# Nanobody variants against a bacterial DUF559 domain-containing protein

How can a binder cover greasy side chains while satisfying the charges between them? That was the problem posed by this site on a bacterial DUF559 domain-containing protein, where helices and strands mixed hydrophobic residues with lysines, arginines and acids. Nothing here was measured: every structure and outcome was a computed prediction.

Target sequence: MSLSQSKKLRFIAKELCRELRKNSTHSERILWEIVRNRKLNGFKINRQFPIFYDLNGVENFFIADFYCHQKKLVIEIDGGYHQRQIDYDKIRTEIINSLGIKVIRFKNEEIENNLKDVLNKIKNELQYT

Starting nanobody: QWQLVESGGGLVQAGGSLRLSCTASGFTGRIVLRGWYRQTAGNEREWVAFIARGGNLIYADSVKGRFTISRDNAKNTVYLQMNSLKPEDTAVYYCATDTINDLGWIAVREYWGQGTPVTVSS

Predicted complex (target, then binder):
């Protein structure tokens, strides 16, 4: 991929992340309020963060709901959408593993109704990985 | 049944102007970026200018200050105003639309129009 094409791809990623932050879900807002500004044990956690990869010479990206670079930890909120996308999940998992990134996933209802357990799992991943 | 309908283009003297138009319809994915590539004979397509769904713009360095991209959302149309044209701007200009699906990981798909020839004579 040329330098010119990579610049366009990064522009797309930037604009998508801005849109997703403006149109965040209720669960995303709950978790963001807790993790923003290093409030969760001093770790910097970004929301709607683009992670770039190269697959067979073609650069692309995915957008992590939440990402801690220090620990290479992605936190995803699954709203039922991922349940239908087995082939994409396999490809995504392969890409994430090749980047050395760990993913933990929570459903909207876990965040809304069982937040203490969600935070304990996240803290465990941040402290002991 | 997606469609990109291009118009504009043609022959113009150096220093002149042209306006390209591109109307989109029938896309099922969510449109996130619209704009133009161009291609000269024997070369790869190069991107020229794009406008994001949110309104932010990006221009190739070679056209910055001379070309302006704009849109009319009511008509699903984007425009490329090309001013101060130079012979090196001679190319086939391809309207492009980038979409994503709602699958939870980003798969950007790019669609191109048939191309609009632009010739800039000295």
């Amino acid at each position: 991929m040329s330098l010119s094409q990579s610049k366009k791809l990064r522009f797309i990623a930037k604009e998508l992340c801005r849109e997703l932050r403006k149109n965040s879900t209720h669960s995303e807002r709950i978790l963001w309020e807790i993790v923003r500004n290093r409030k969760l044990n001093g770790f910097k956690i970004n929301r709607q963060f683009p992670i770039f990869y190269d697959l067979n010479g073609v650069e692309n990206f995915f957008i992590a709901d939440f990402y801690c670079h220090q620990k290479k930890l992605v936190i995803e909120i699954d709203g039922g959408y991922h349940q239908r996308q087995i082939d994409y999940d396999k490809i995504r998992t392969e890409i994430i593993n090749s980047l050395g990134i760990k993913v933990i996933r929570f459903k909207n209802e876990e965040i809304e109704n069982n937040l203490k357990d969600v935070l304990n799992k996240i803290k465990n991943e941040l402290q002991y990985t | 049944q997606w469609q990109l309908v291009e118009s504009g283009g043609g022959l113009v003297q150096a220093g002149g102007s042209l306006r390209l138009s591109c109307t989109a319809s029938g896309f099922t994915g969510r449109i996130v970026l619209r704009g133009w590539y161009r291609q000269t004979a024997g070369n790869e397509r190069e991107w020229v200018a794009f406008i994001a769904r949110g309104g932010n713009l990006i221009y190739a360095d070679s056209v910055k200050g001379r070309f302006t991209i704009s849109r009319d959302n009511a008509k699903n149309t984007v425009y490329l105003q090309m001013n101060s044209l130079k012979p090196e701007d001679t190319a086939v200009y391809y309207c492009a639309t980038d979409t994503i699906n709602d699958l939870g990981w980003i798969a950007v798909r790019e669609y191109w129009g048939q191309g609009t020839p632009v010739t800039v004579s000295s």

Numbering ran sequentially along each chain, without an antibody scheme. Initially, the binder's CDR1, CDR2 and framework lay against the target helix carrying Lys8, Phe11 and Ile12, while CDR3 also reached the target's strands and the helix around Arg92.

1. The first candidate, I106Y in CDR3, ranked about level with the start, which remained the running best. Tyrosine lay against target Leu16, Phe61 and Ile63 just as isoleucine had, so this hydrophobic patch apparently accepted a ring without rewarding it.

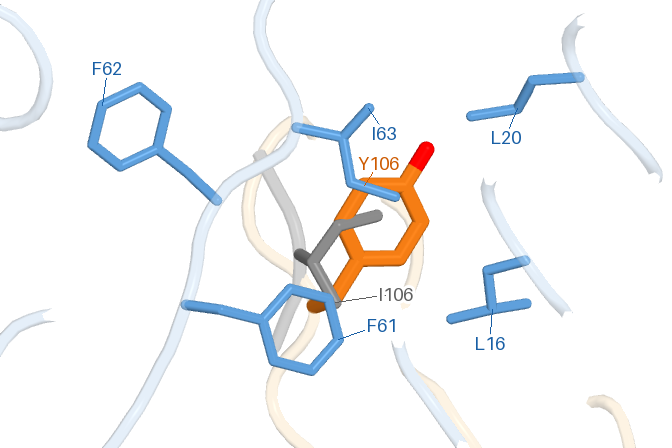
I106Y is shown with the old side chain gray, the new one orange and target residues, including Leu16, Phe61 and Ile63, blue. In every panel, a dashed line is a polar contact in that particular model; the description keeps to bonds found in a majority of the models.

2. Pairing A52R in CDR2 with G104L in CDR3 was predicted to weaken binding. Binder Ala52 had sat against target Phe11 and Glu15, where arginine may have been too bulky. The candidate could not be placed reliably, however, and neither replacement could be blamed alone.

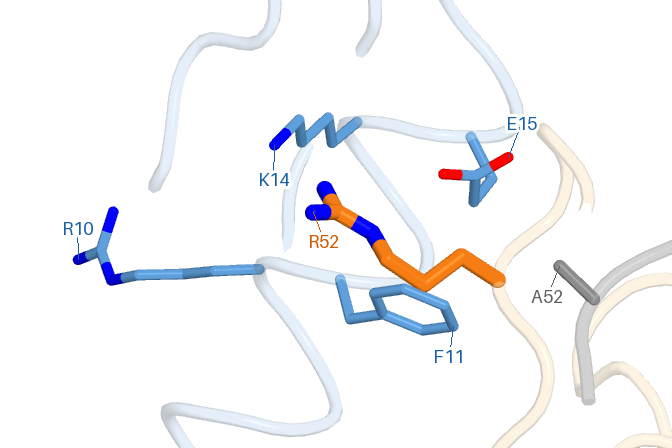
A52R is overlaid on the earlier pose, near target Phe11 and Glu15.

3. With L33Y, N56K and G104V, one in each CDR, the candidate ranked lower. Binder Leu33 had nestled among target Lys8, Phe11 and Ile12, and binder Asn56 had hydrogen-bonded to target Glu15. Either fit might have been disturbed, but no trustworthy pose emerged to show it.

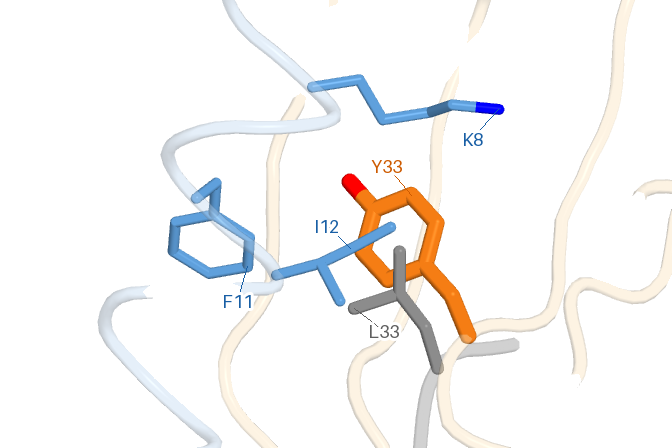
L33Y appears beside target Lys8, Phe11 and Ile12.

4. G104M alone left predicted binding essentially unchanged. Glycine had grazed target Tyr81 and His82, and methionine found no lasting partner, although neighbouring binder Leu103 now met target Leu20. The start still led.

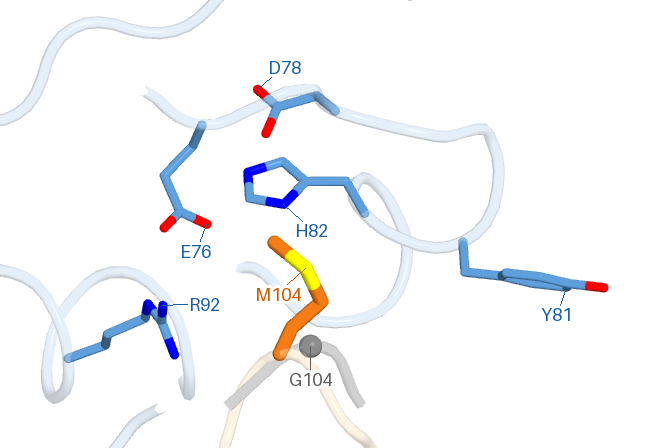
G104M is drawn with target Tyr81, His82 and Arg92.

5. Next came L57W in CDR2 with W105S and V108F in CDR3, and the ranking hardly moved. Serine gave up tryptophan's contacts with target Tyr53, Tyr88, Ile91 and Arg92. Binder Phe108 kept target Ile12 but lost Phe61, and position 57 stayed peripheral. The contacts did not explain why these losses cost so little.

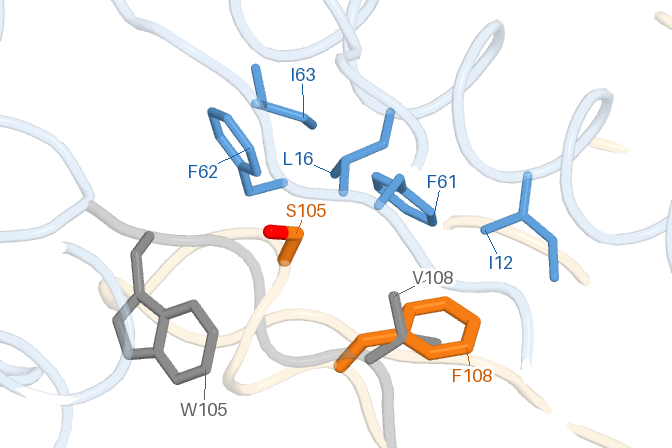
W105S and V108F appear near target Ile12, Leu16 and Phe61, with the old binder overlaid on the new pose.

6. D102V in CDR3 was expected neither to help nor to hurt. Aspartate had only brushed target Tyr81 and valine made no consistent contact, so probably little was at stake.

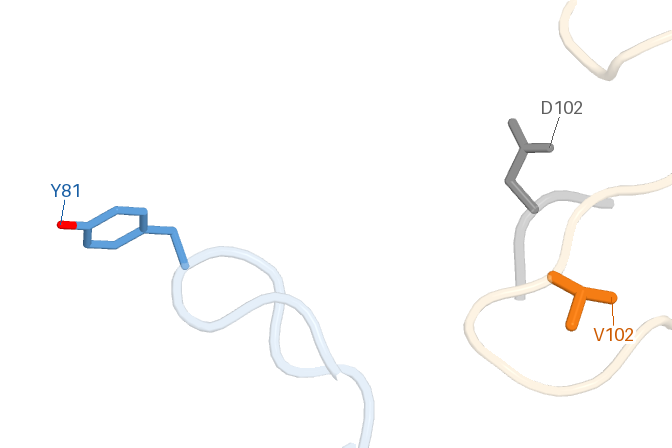
D102V is shown beside target Tyr81.

7. A candidate carrying G104K and E110L in CDR3 was predicted to bind more tightly and became the running best. Where glycine had offered almost nothing, Lys104 formed salt bridges with target Asp65 and Glu76, and its backbone hydrogen-bonded to target Arg92. Leu110 surrendered glutamate's salt bridge to target Lys8. The new charge pairs plausibly outweighed that loss, though the replacements were not separated here.

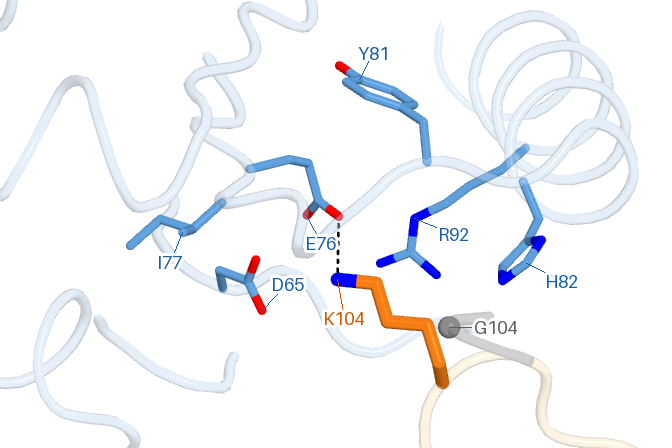
G104K is drawn with target Asp65, Glu76 and Arg92.

8. K104W with V108I ranked higher, and both were carried forward. Tryptophan traded the salt bridges for packing against target Tyr81, His82, Asp89 and Arg92, while Ile108 touched target Ile12 as valine had. The backbone of binder Ile106 also gained a hydrogen bond to target Asn60. Either replacement could have supplied the benefit.

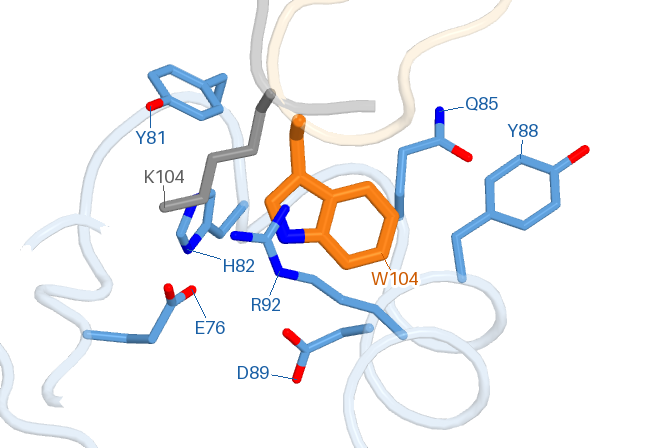
K104W appears among target Tyr81, His82, Asp89 and Arg92.

9. Together, F50W in CDR2 and I106P and L110E in CDR3 were predicted to strengthen binding, giving a new running best. Phenylalanine had touched only target Lys8, whereas the broader Trp50 also covered Lys7 and Phe11. Pro106 kept target Phe61, released Ile63 and perhaps stiffened the loop, while Glu110 restored the salt bridge to target Lys8. Framework hydrogen bonds to target Ser4 and Lys8 disappeared, a price the trio apparently covered.

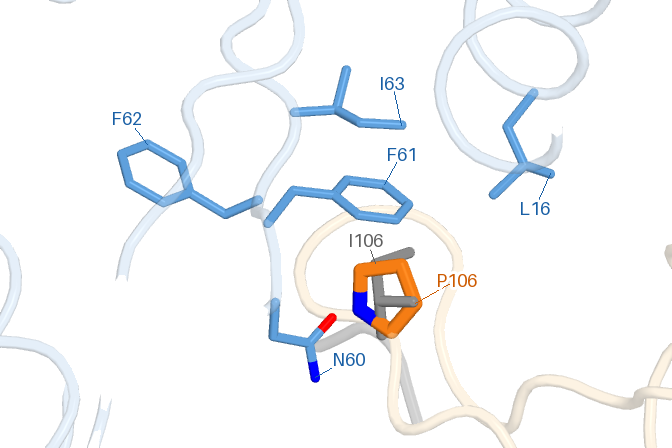
I106P is shown with target Asn60, Phe61 and Ile63.

10. Combining R53S in CDR2 with W104K and W105F made no clear difference to the ranking and was not kept. In the running best, Trp104 had shifted onto target Leu20 and Ile63. Lysine retained the Leu20 contact and a backbone bond to Ile63, adding salt bridges to target Glu28 and Asp65. Phe105 stayed against target Tyr53, but Ser53 lost arginine's salt bridge to target Glu19. Gains and losses may have cancelled.

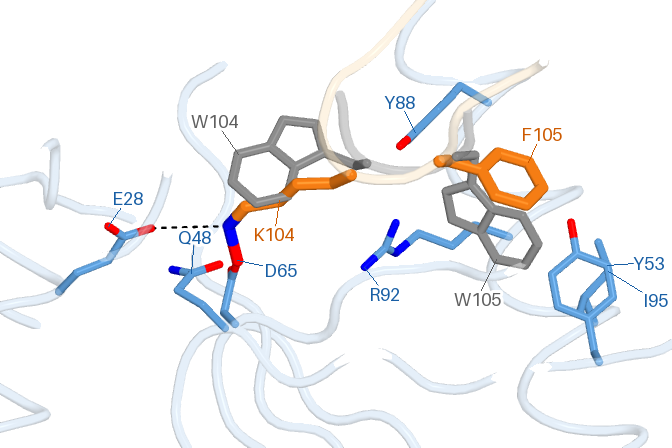
W104K and W105F appear with target Glu28, Tyr53 and Asp65.

11. The CDR2 replacement G54E ranked alongside the running best without displacing it. Glycine had lacked a regular partner, while glutamate leaned on target Glu19. Repulsion between the two acids may have offset the added contact.

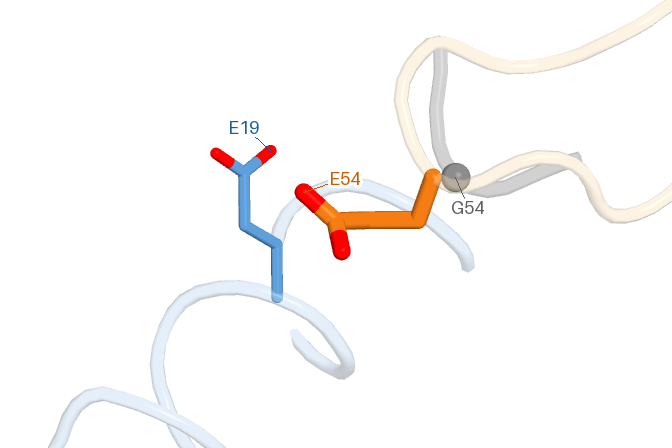
G54E is drawn beside target Glu19.

12. With I108V alone, the nanobody was predicted to bind more weakly, so isoleucine stayed. Both side chains touched target Ile12, but isoleucine's extra carbon presumably filled the hydrophobic space better. This suggested that V108I had contributed in candidate 8.

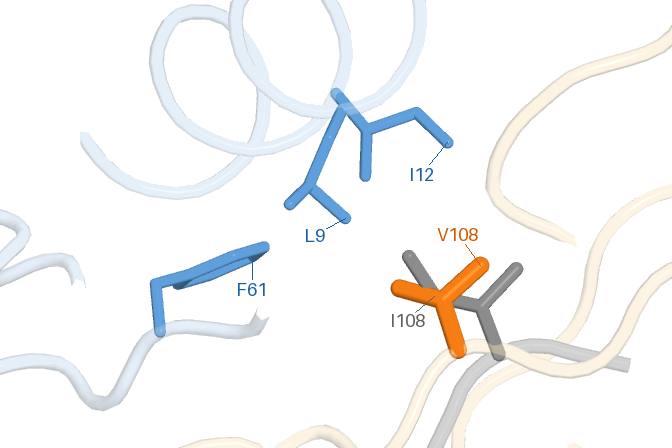
I108V appears near target Leu9, Ile12 and Phe61.

13. G54S, W104K and W105F together left predicted binding about where it was, and the running best stood. Ser54 added a hydrogen bond to target Glu15, and Lys104 again paired with target Glu28 and Asp65. Against that, Phe105 lacked tryptophan's contacts with target Arg92 and Ile96, and binder Arg53 and Pro106 lost polar links to the target. The effects seemed to balance.

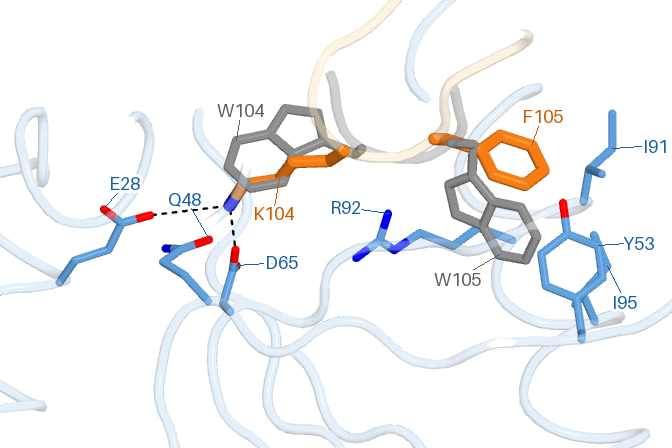
W104K and W105F are shown among target Glu28, Tyr53, Asp65 and Ile95.

14. The pair W50F and W105F was expected to hurt, and both tryptophans were retained. Phe50 withdrew from target Lys7 and Phe11, although the framework hydrogen bonds returned. Phe105 kept most of its partners, losing target Ile96 while gaining Tyr88 and Ile91. Smaller rings may have covered the surface less well, but the cost could not be assigned to either.

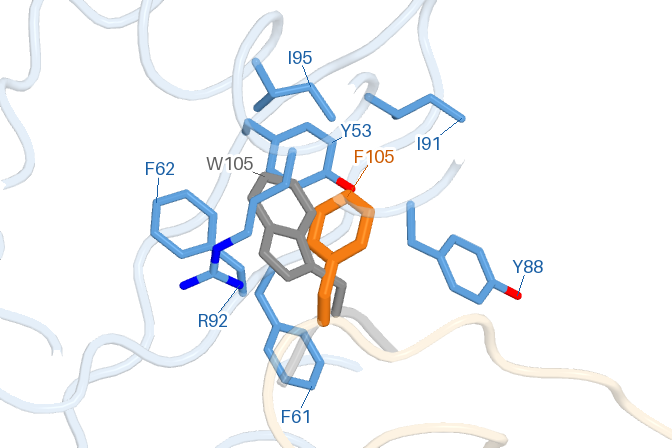
W105F is drawn with target Tyr53, Phe62, Arg92 and Ile95.

15. W104K by itself ranked higher and became the running best. Lysine preserved tryptophan's contact with target Leu20 and its backbone bond to Ile63, while adding a salt bridge to target Asp65 and hydrogen bonds to Gln48 and the Ile63 backbone. A hydrocarbon stem with a charged tip apparently suited this mixed surface, even though binder Arg53 lost its salt bridge. In candidates 10 and 13, the accompanying replacements had probably masked this benefit.

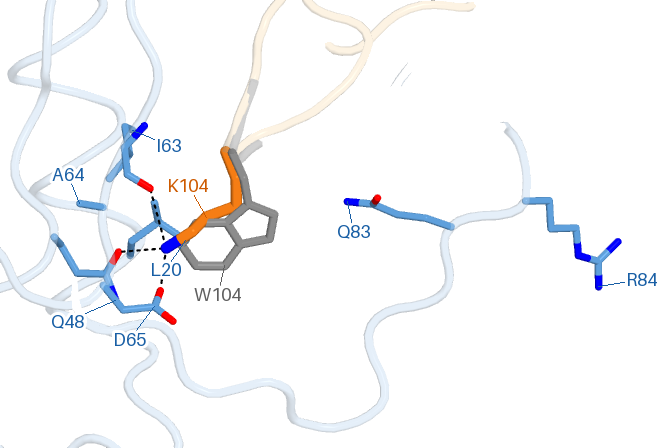
W104K appears with target Leu20, Gln48, Ile63 and Asp65.

16. A candidate with L33D and E110A was predicted to bind far more weakly. Aspartate scarcely reached target Lys8, Phe11 and Ile12, against which leucine had rested, and alanine abolished Glu110's salt bridge to target Lys8. Putting a charge beside hydrophobic residues while removing a charge pair offered a likely explanation, though each share remained unknown.

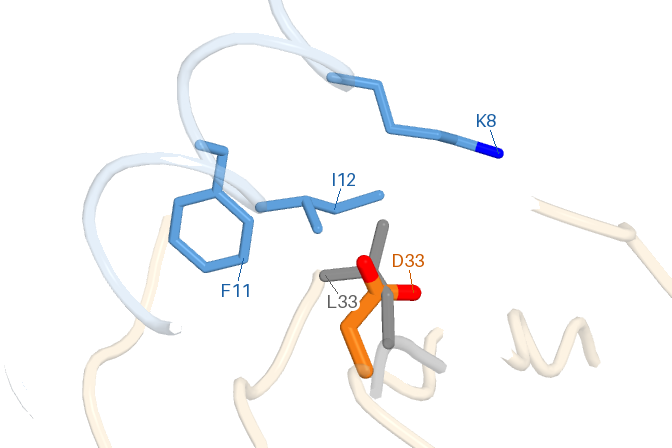
L33D is shown beside target Lys8, Phe11 and Ile12.

The best design overall was candidate 15, which ranked far higher than the start and differed from it by F50W, G104K, I106P and V108I.

Final nanobody: QWQLVESGGGLVQAGGSLRLSCTASGFTGRIVLRGWYRQTAGNEREWVAWIARGGNLIYADSVKGRFTISRDNAKNTVYLQMNSLKPEDTAVYYCATDTINDLKWPAIREYWGQGTPVTVSS

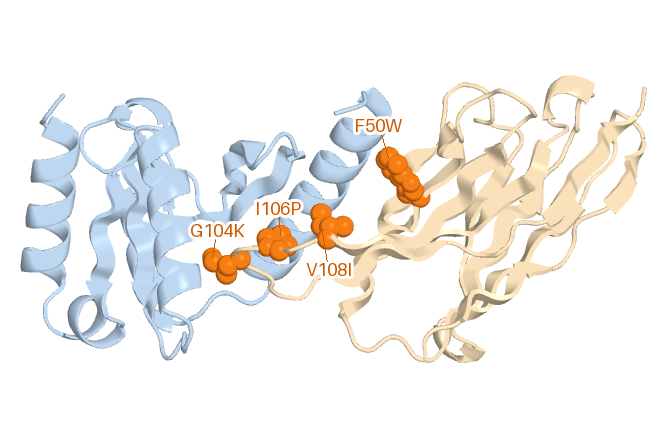
The final complex is shown with the target pale blue, the binder pale orange and side chains differing from the start as orange spheres.

So what did this target want? Along its Lys8 helix, the predictions favored hydrophobic cover from binder Leu33, Trp50 and Ile108, with the acids Asp98 and Glu110 answering the lysine's charge. Among these, only the preference for isoleucine over valine at 108 was isolated.

Across the target's strands, they favored lysine at binder position 104, reaching target Asp65, where methionine had added nothing in the starting background. Beside it, the best design placed a large aromatic, Trp105, against target Tyr53 and Phe62, and Pro106 against target Phe61, though the evidence for those exact side chains was less direct.

The predictions disfavored combinations that put aspartate or tyrosine at binder position 33, placed arginine at 52, or shrank both Trp50 and Trp105. An acid facing target Glu19 brought no gain. Overall, they favored filling the hydrophobic patches closely and giving each interface charge an opposite partner.